# Substitutions in a minibinder against a DUF669 domain-containing protein

Target, a DUF669 domain-containing protein from Eubacteriales: MSDFENKEIGWDEEINNEGQDFEPLPAGAYEFTVASMERARFQGSEKMAACNMANLELLVTDKDGNERKVFDSLYLNTKAEWRLSQFFLSIGQKKKGEPLRPNWNEVPGSAGKVELIVNSYTDKNGNPKRNNKVSKYLPYEPKKFTAGNF

Starting minibinder, 92 residues: SKELKKKFKKLDKKADKAKEKFVASGGKSEAKLKAVLDAAQKYVKAAYDHAPDHLRSHASFVLQPAKAEEVDFRLFDLEFDLFAILFENYIN

Predicted structure:
Amino acid sequence: MSDFENKEIGWDEEINNEGQDFEPLPAGAYEFTVASMERARFQGSEKMAACNMANLELLVTDKDGNERKVFDSLYLNTKAEWRLSQFFLSIGQKKKGEPLRPNWNEVPGSAGKVELIVNSYTDKNGNPKRNNKVSKYLPYEPKKFTAGNF
Amino acid sequence: SKELKKKFKKLDKKADKAKEKFVASGGKSEAKLKAVLDAAQKYVKAAYDHAPDHLRSHASFVLQPAKAEEVDFRLFDLEFDLFAILFENYIN
Repeated sequence: MSDFENKEIGWDEEINNEGQDFEPLPAGAYEFTVASMERARFQGSEKMAACNMANLELLVTDKDGNERKVFDSLYLNTKAEWRLSQFFLSIGQKKKGEPLRPNWNEVPGSAGKVELIVNSYTDKNGNPKRNNKVSKYLPYEPKKFTAGNF
Repeated sequence: SKELKKKFKKLDKKADKAKEKFVASGGKSEAKLKAVLDAAQKYVKAAYDHAPDHLRSHASFVLQPAKAEEVDFRLFDLEFDLFAILFENYIN
């Protein structure tokens, strides 16, 4: 049993262990806003044609005010069209059963709902790591604004 | 390396064949879906120790299903193809 090793580190010794990152949010459904979107190009292959992609930075907040940045990518390829539809339904641009021409310029700042999981892996140094991953985007009803006659 | 590229090309071909058989059977055979899961996870398990940390995160997502009834085929197929493409670009 060496899990609780405590020994001196010399002045000239390398240090490598960085500790754990912030705890991920528990698996579940959360409201999000799109903090940023970066347009990029996915280099494809015979399996999946090269395509444009959108790299999303999501700001996810639970009802206690805990926040996390969660990253996800959208691929503009018919293999992933179902995922694009799911996202645009969540942020309210798409209506179920209706086609959509997306307004990408309005994606930053949009609000929606996301289902997260906790993903566990082991990094190159053997350290256990956990992060949040997007399982799916969910239907969302934003709060009403009080401006004007609405 | 050339040997890694050859190894992963062969593993990828086996996963593609399992996928073709599953689709050709009408996309409802649990046994053929299990074969897809097994072949894809064999690829990802072999790639894991060669992968940088961000691909190890992706690899673990593909490894989560333990049996065919846990598999959403369209999500699994997309995530495996993305991993395989990114990993093969990394080792080339």

The site on the target had two main parts. One was a stretch of strand around I117 to K124, with N131 and K133 nearby, which faced the binder's helix 3. The other, facing helix 4, combined the nonpolar side chains of F42, M48, Y75 and W82 with loops carrying K47 and K79. All structures and binding outcomes here were computed, not measured.

## R74->Y and I85->W

The model predicted that R74->Y with I85->W weakened the interface relative to the starting design. Binder Y74 lay against target W82, as the arginine had. Binder I85 had nestled among target F42, G44, S45, K47 and M48, but the tryptophan reached only F42 and S45, and neighboring binder L86 lost touch with F42. The large ring may have fitted this loop poorly, although neither substitution was tested alone. Both were dropped.

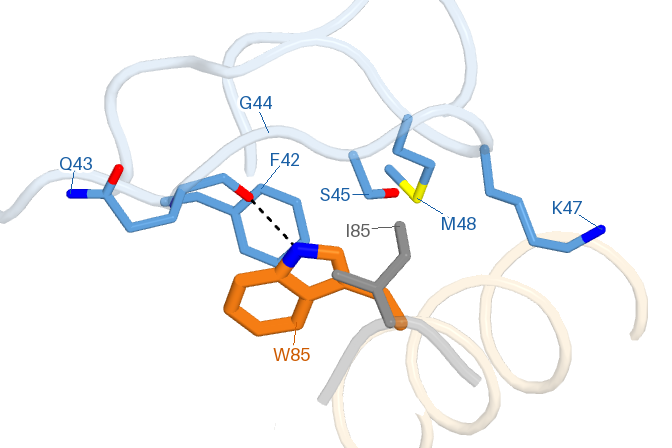
I85->W beside target F42, K47 and M48, with the old side chain in gray, the new one in orange and target residues in blue. Only one of the repeated predictions is pictured each time, with dashes for its possible hydrogen bonds; a bond that most other predictions lack is treated as absent in the text.

## N89->R

The binder bearing N89->R outperformed the starting design in the prediction. Near the end of helix 4, the asparagine had only grazed target Q43. The arginine rested against Q43 and hydrogen-bonded to the backbone of target G44, so its extra length probably brought a donor within reach of the loop. This mutant became the current lead.

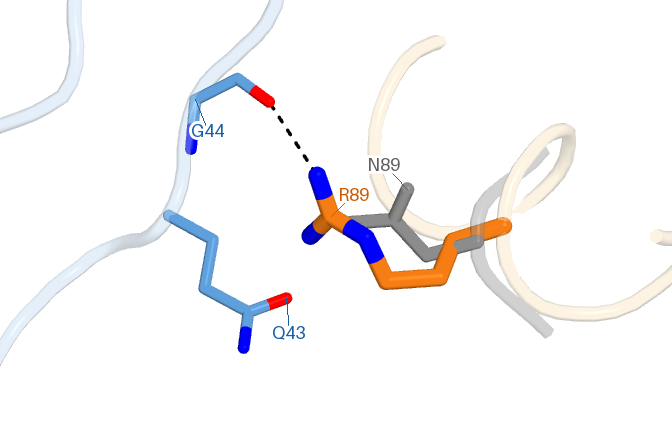
N89->R with target Q43 and G44.

## R56->A

Under R56->A, the predicted affinity fell sharply. In helix 3, R56 had hydrogen-bonded to the backbone of target D123 and lain along D123 and K124. Alanine did neither and touched target Y121 instead. Nearby binder residues also lost hydrogen bonds, S57 to target N131 and F61 to target N119, suggesting that the arginine helped seat the whole helix. R56 was kept.

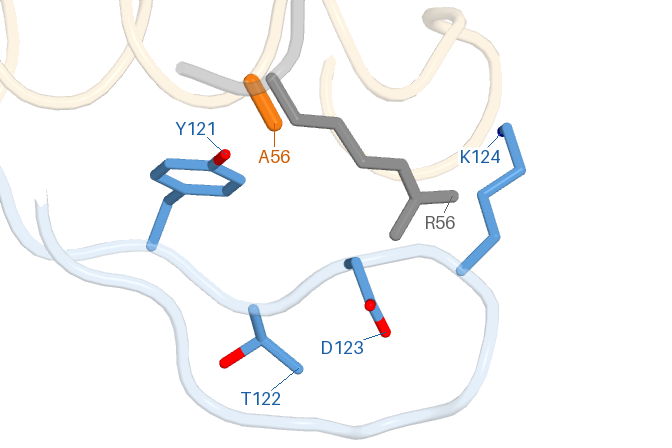
R56->A with target Y121, T122, D123 and K124.

## R56->N

R56->N made for a far worse predicted binder. Asparagine can donate hydrogen bonds, but here it only met target Y121 and was apparently too short to reach the D123 backbone. The bonds from binder S57 to target N131 and from binder S60 to target S120 also disappeared. New contacts elsewhere did not compensate, and the current lead stood.

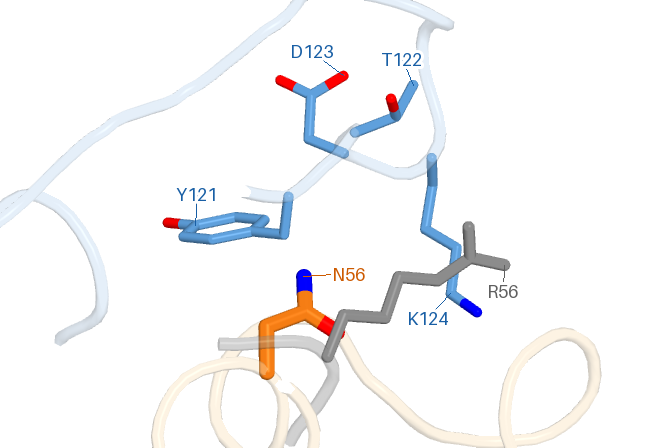
R56->N with target Y121, T122, D123 and K124.

## R56->Q and Y90->W

For the mutant with R56->Q and Y90->W, computed affinity was far below that of the current lead. Glutamine, though longer than asparagine, likewise settled against target Y121 and left D123 and K124 behind. Binder Y90 had only brushed K124, and the tryptophan made no lasting contact. The resemblance to the single mutants pointed to position 56 as the likelier cause. Neither substitution was kept.

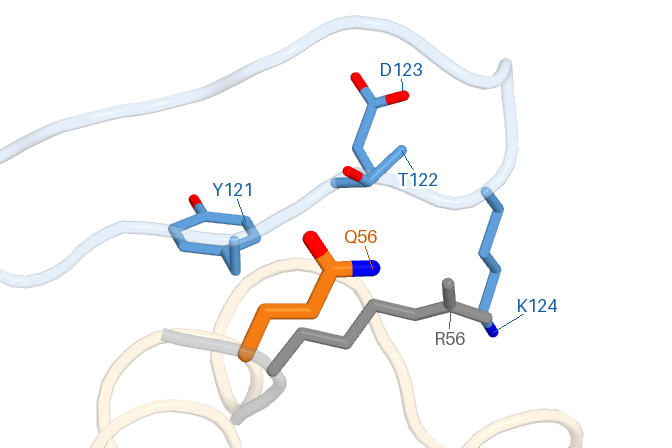
R56->Q with target Y121, T122, D123 and K124.

## S60->T and L75->P

According to the model, S60->T with L75->P weakened the interface. Binder S60 had hydrogen-bonded to the backbone of target S120 and touched Y121. Threonine bonded to target N119 instead, while binder S57 and F61 lost their own bonds to that residue. Binder P75 still touched target W82, but proline lacks the backbone NH that a helix normally uses. Either disturbance could have explained the result, and the pair was dropped.

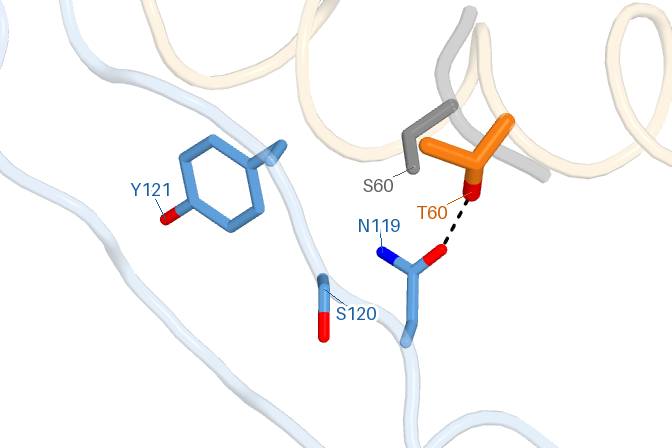
S60->T with target N119, S120 and Y121.

## D12->L and S60->L

The binder carrying D12->L and S60->L was predicted to underperform the current lead. In helix 1, leucine gave up the salt bridge from D12 to target K47 and barely reached the lysine. Binder L60 pressed against target I117, N119 and K133, but R56 no longer lay along target D123 and K124, and S57 lost a hydrogen bond to N119. The lost charge pair and the added bulk were both plausible costs. Neither substitution went forward.

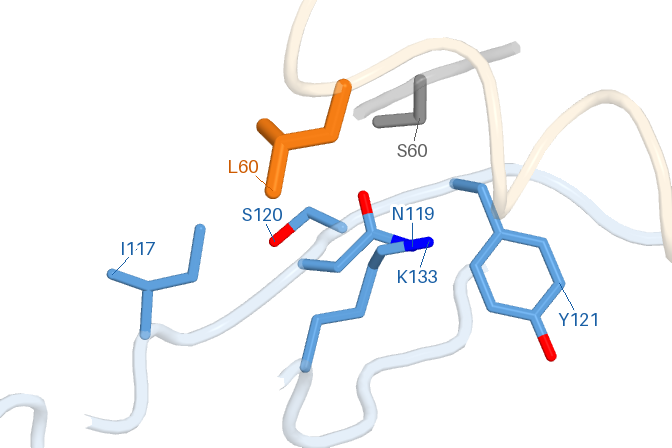
S60->L with target I117, N119, S120, Y121 and K133.

## Y48->I and S60->W

With Y48->I and S60->W, the modelled affinity moved downward. In helix 2, isoleucine could not replace the hydrogen bond from Y48 to the backbone of target T122. Binder W60 leaned on target I117 and N119, while R56 lost its bond to target D123 and S57 lost bonds to N119 and N131. Every larger residue at position 60 had now disturbed S57, which suggested crowding, though each came with a second substitution. The current lead was unchanged.

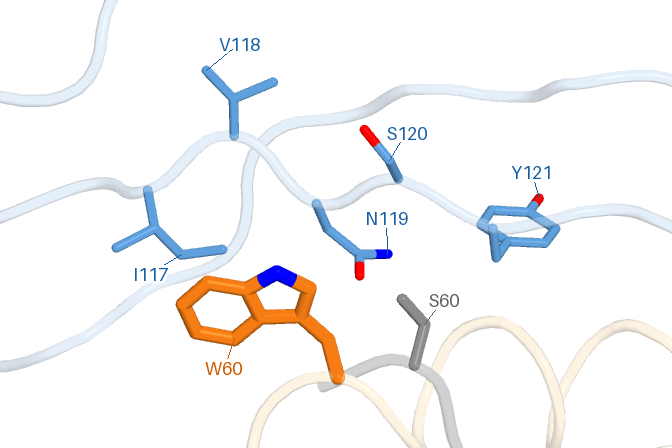
S60->W with target I117, V118, N119, S120 and Y121.

## Q41->A and K45->N

Together, Q41->A and K45->N made for a better predicted binder. Neither of these helix 2 positions had a stable contact with the target, before or after. Binder R56 picked up a hydrogen bond to the backbone of target T122, but that bond had also appeared in weaker mutants, so the contacts did not explain the gain. Both substitutions entered the current lead.

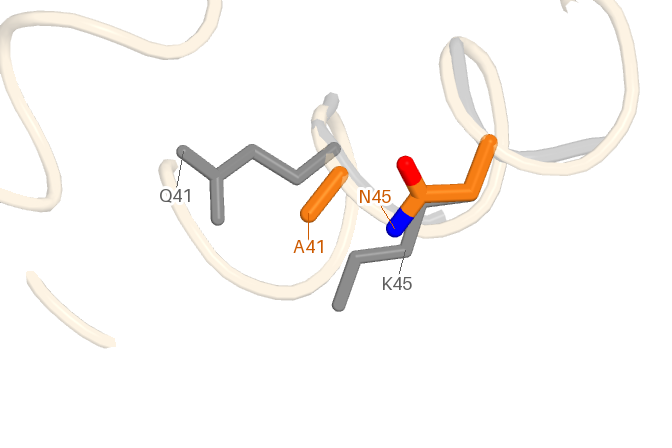
Q41->A and K45->N, with no target residue close enough to be drawn.

## S60->A and P65->L

In the mutant with S60->A and P65->L, predicted affinity rose above that of the current lead. Alanine at binder position 60 kept the contact with target Y121 and gave up the hydrogen bond to S120, which was evidently dispensable here. Binder position 65 had no steady target contact as either residue. Alanine and leucine both favor helices, so a better-formed helix 3 was one possible explanation, though their contributions could not be separated. Both were carried forward.

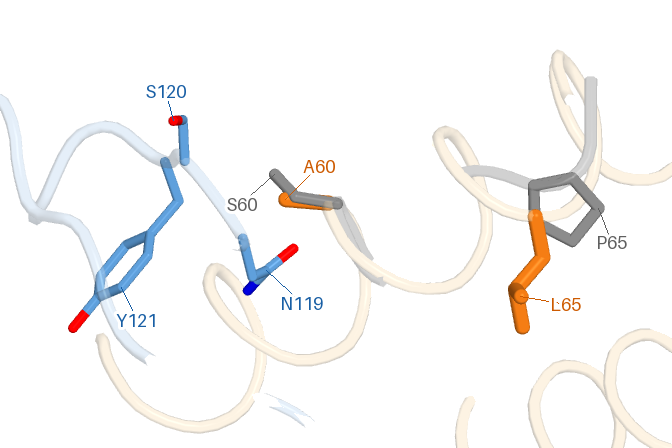
S60->A with target N119, S120 and Y121.

## L75->F and D77->E

The model indicated that L75->F with D77->E left the interface about as strong as before. Binder F75 retained the leucine's contacts with target W82 and S135 and also reached R83. Binder E77 preserved the salt bridge to target K79. Some packing against the target's lysines was lost elsewhere, possibly offsetting the larger ring. The pair was not adopted.

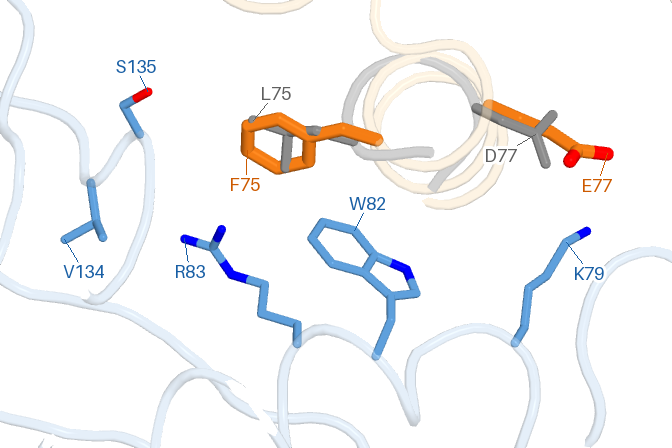
L75->F and D77->E with target K79, W82, R83, V134 and S135.

## I85->G

The binder bearing I85->G performed like the current lead in the prediction. Removing the side chain gave up packing against target F42, K47 and M48 and left only a glancing contact with S45. Binder F80 came to rest against K47, which may have compensated in part. Despite its central appearance, I85 seemed to contribute little on balance, but it stayed in the current lead.

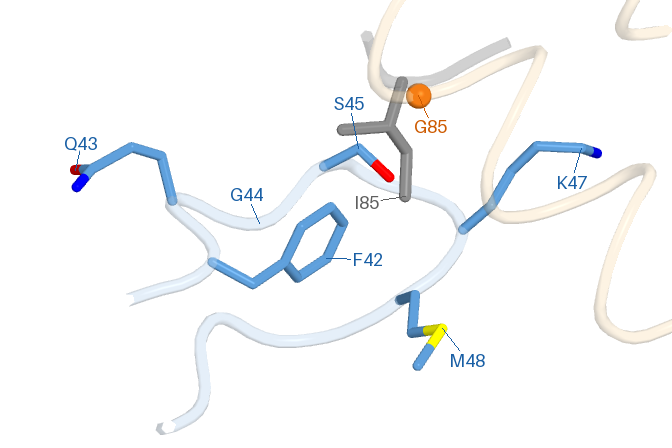
I85->G with target F42, Q43, G44, S45, K47 and M48.

## F61->I and L86->I

Under F61->I and L86->I, the expected affinity hardly moved. Binder I61 lost the phenylalanine's contact with target I117, but packed against N119 and K133 and kept the backbone hydrogen bond to N119. Binder I86 still met target F42, and binder E79 gained a salt bridge to K133. Both positions appeared to tolerate another nonpolar side chain. The current lead was retained.

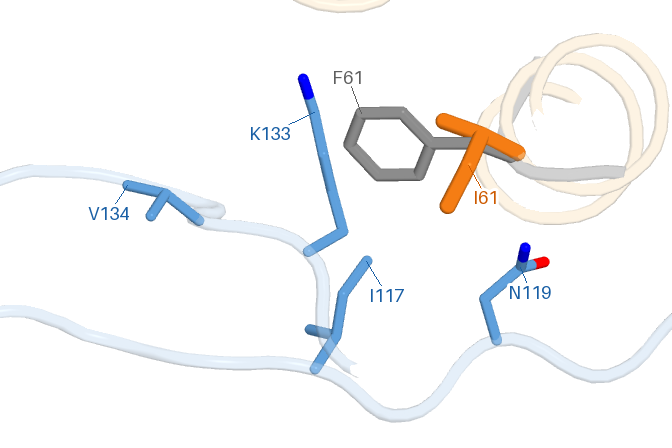
F61->I with target I117, N119, K133 and V134.

## R89->Q

R89->Q made for an essentially unchanged predicted binder. Glutamine lost the contacts with target Q43 but kept the hydrogen bond to the G44 backbone, which the original asparagine had lacked. This suggested that reaching G44 mattered more than carrying a positive charge. R89 remained in place.

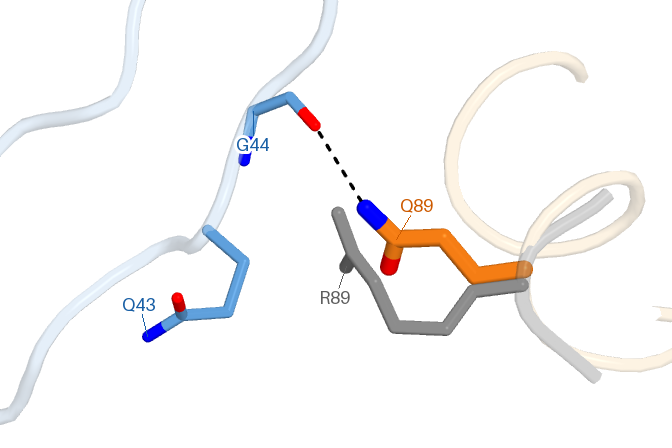
R89->Q with target Q43 and G44.

## R56->H and L82->F

For the R56->H and L82->F mutant, computed affinity dropped far below that of the current lead. Binder H56 touched target K124 but made no hydrogen bond to D123. Binder F82 met the same target residues as the leucine, F42, M48 and Y75, although neighboring L78 lost contact with target M48. Losing R56 could have accounted for the drop, so the effect of the phenylalanine was unresolved. Both were discarded.

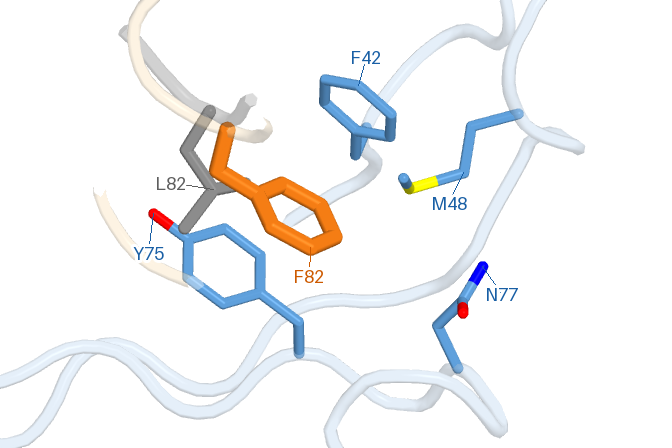
L82->F with target F42, M48, Y75 and N77.

## R56->W and L78->R

The model predicted that R56->W with L78->R greatly weakened the interface. Binder W56 covered target T122, D123 and K124 without the backbone hydrogen bond, suggesting that packing alone was not enough. Binder L78 had sat among target M48, K79 and A80. The arginine left that spot for target W82, placing its positive charge near target R83. Both substitutions probably hurt, and neither was kept.

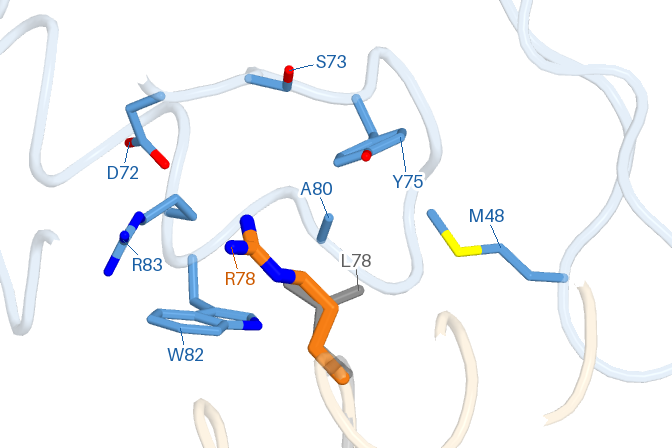
L78->R with target M48, Y75, A80, W82 and R83.

## L75->V and D81->Q

The binder with L75->V and D81->Q underperformed the current lead in the model. The shorter V75 still touched target W82 but no longer reached S135. Binder D81 had formed salt bridges with target K47 and K79, whereas neutral glutamine offered only a hydrogen bond to K79. Binder D77 lost its bridge to K79 as well. Weaker charge pairing was a likely cause, though the valine may have contributed. The pair was dropped.

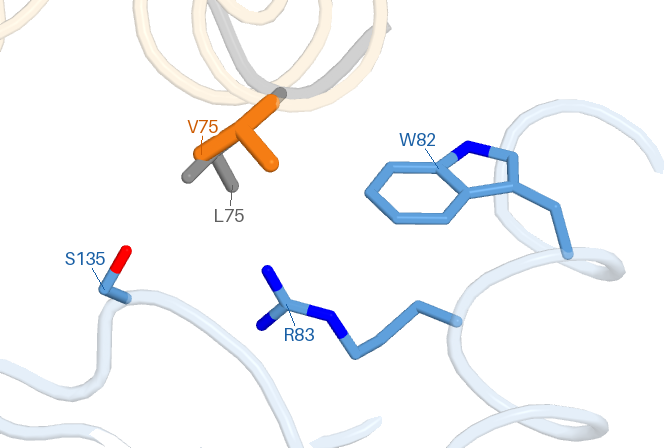
L75->V with target W82, R83 and S135.

## The resulting design

The best design carried Q41->A, K45->N, S60->A, P65->L and N89->R. It was predicted to bind far better than the starting design, with a confidently modelled interface.

Its sequence: SKELKKKFKKLDKKADKAKEKFVASGGKSEAKLKAVLDAAAKYVNAAYDHAPDHLRSHAAFVLQLAKAEEVDFRLFDLEFDLFAILFERYIN

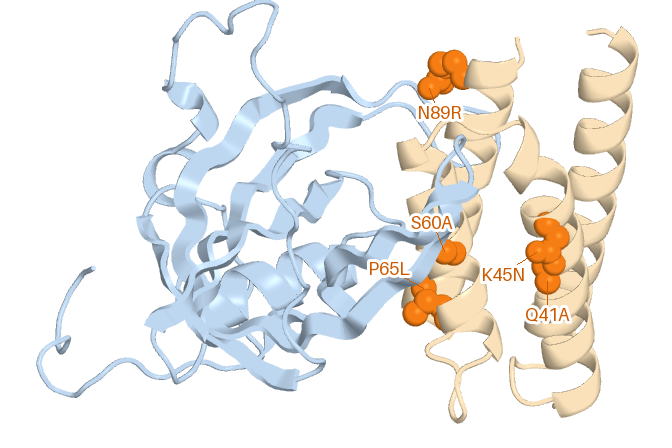
The whole final complex, with the target in pale blue, the binder in pale orange and the side chains that differ from the start as orange spheres.

## What the target wants

The predictions most clearly favored arginine at binder position 56, hydrogen-bonded to the backbone of target D123. Every mutant that replaced it fared far worse. Around it, the best design had binder Y48, S57 and F61 bonding to target T122, N119 and N131, and a small residue at position 60. Threonine, leucine and tryptophan there, and proline at binder position 75, appeared only in weaker double mutants and looked best avoided.

On helix 4, the predictions favored a long hydrogen-bond donor at position 89, arginine or glutamine, to reach target G44. They were also consistent with keeping nonpolar residues at binder positions 75, 78 and 82, against target W82, M48, F42 and Y75, and acids at binder positions 12, 77 and 81, opposite target K47 and K79. Mutants that neutralized D12 or D81, or put a positive charge at position 78, were weaker, though none isolated the effect. Position 85 tolerated losing its side chain, while tryptophan there was suspect. Finally, favored substitutions included ones at binder positions 41, 45 and 65, which made no steady contact with the target, so positions outside the interface also deserved attention.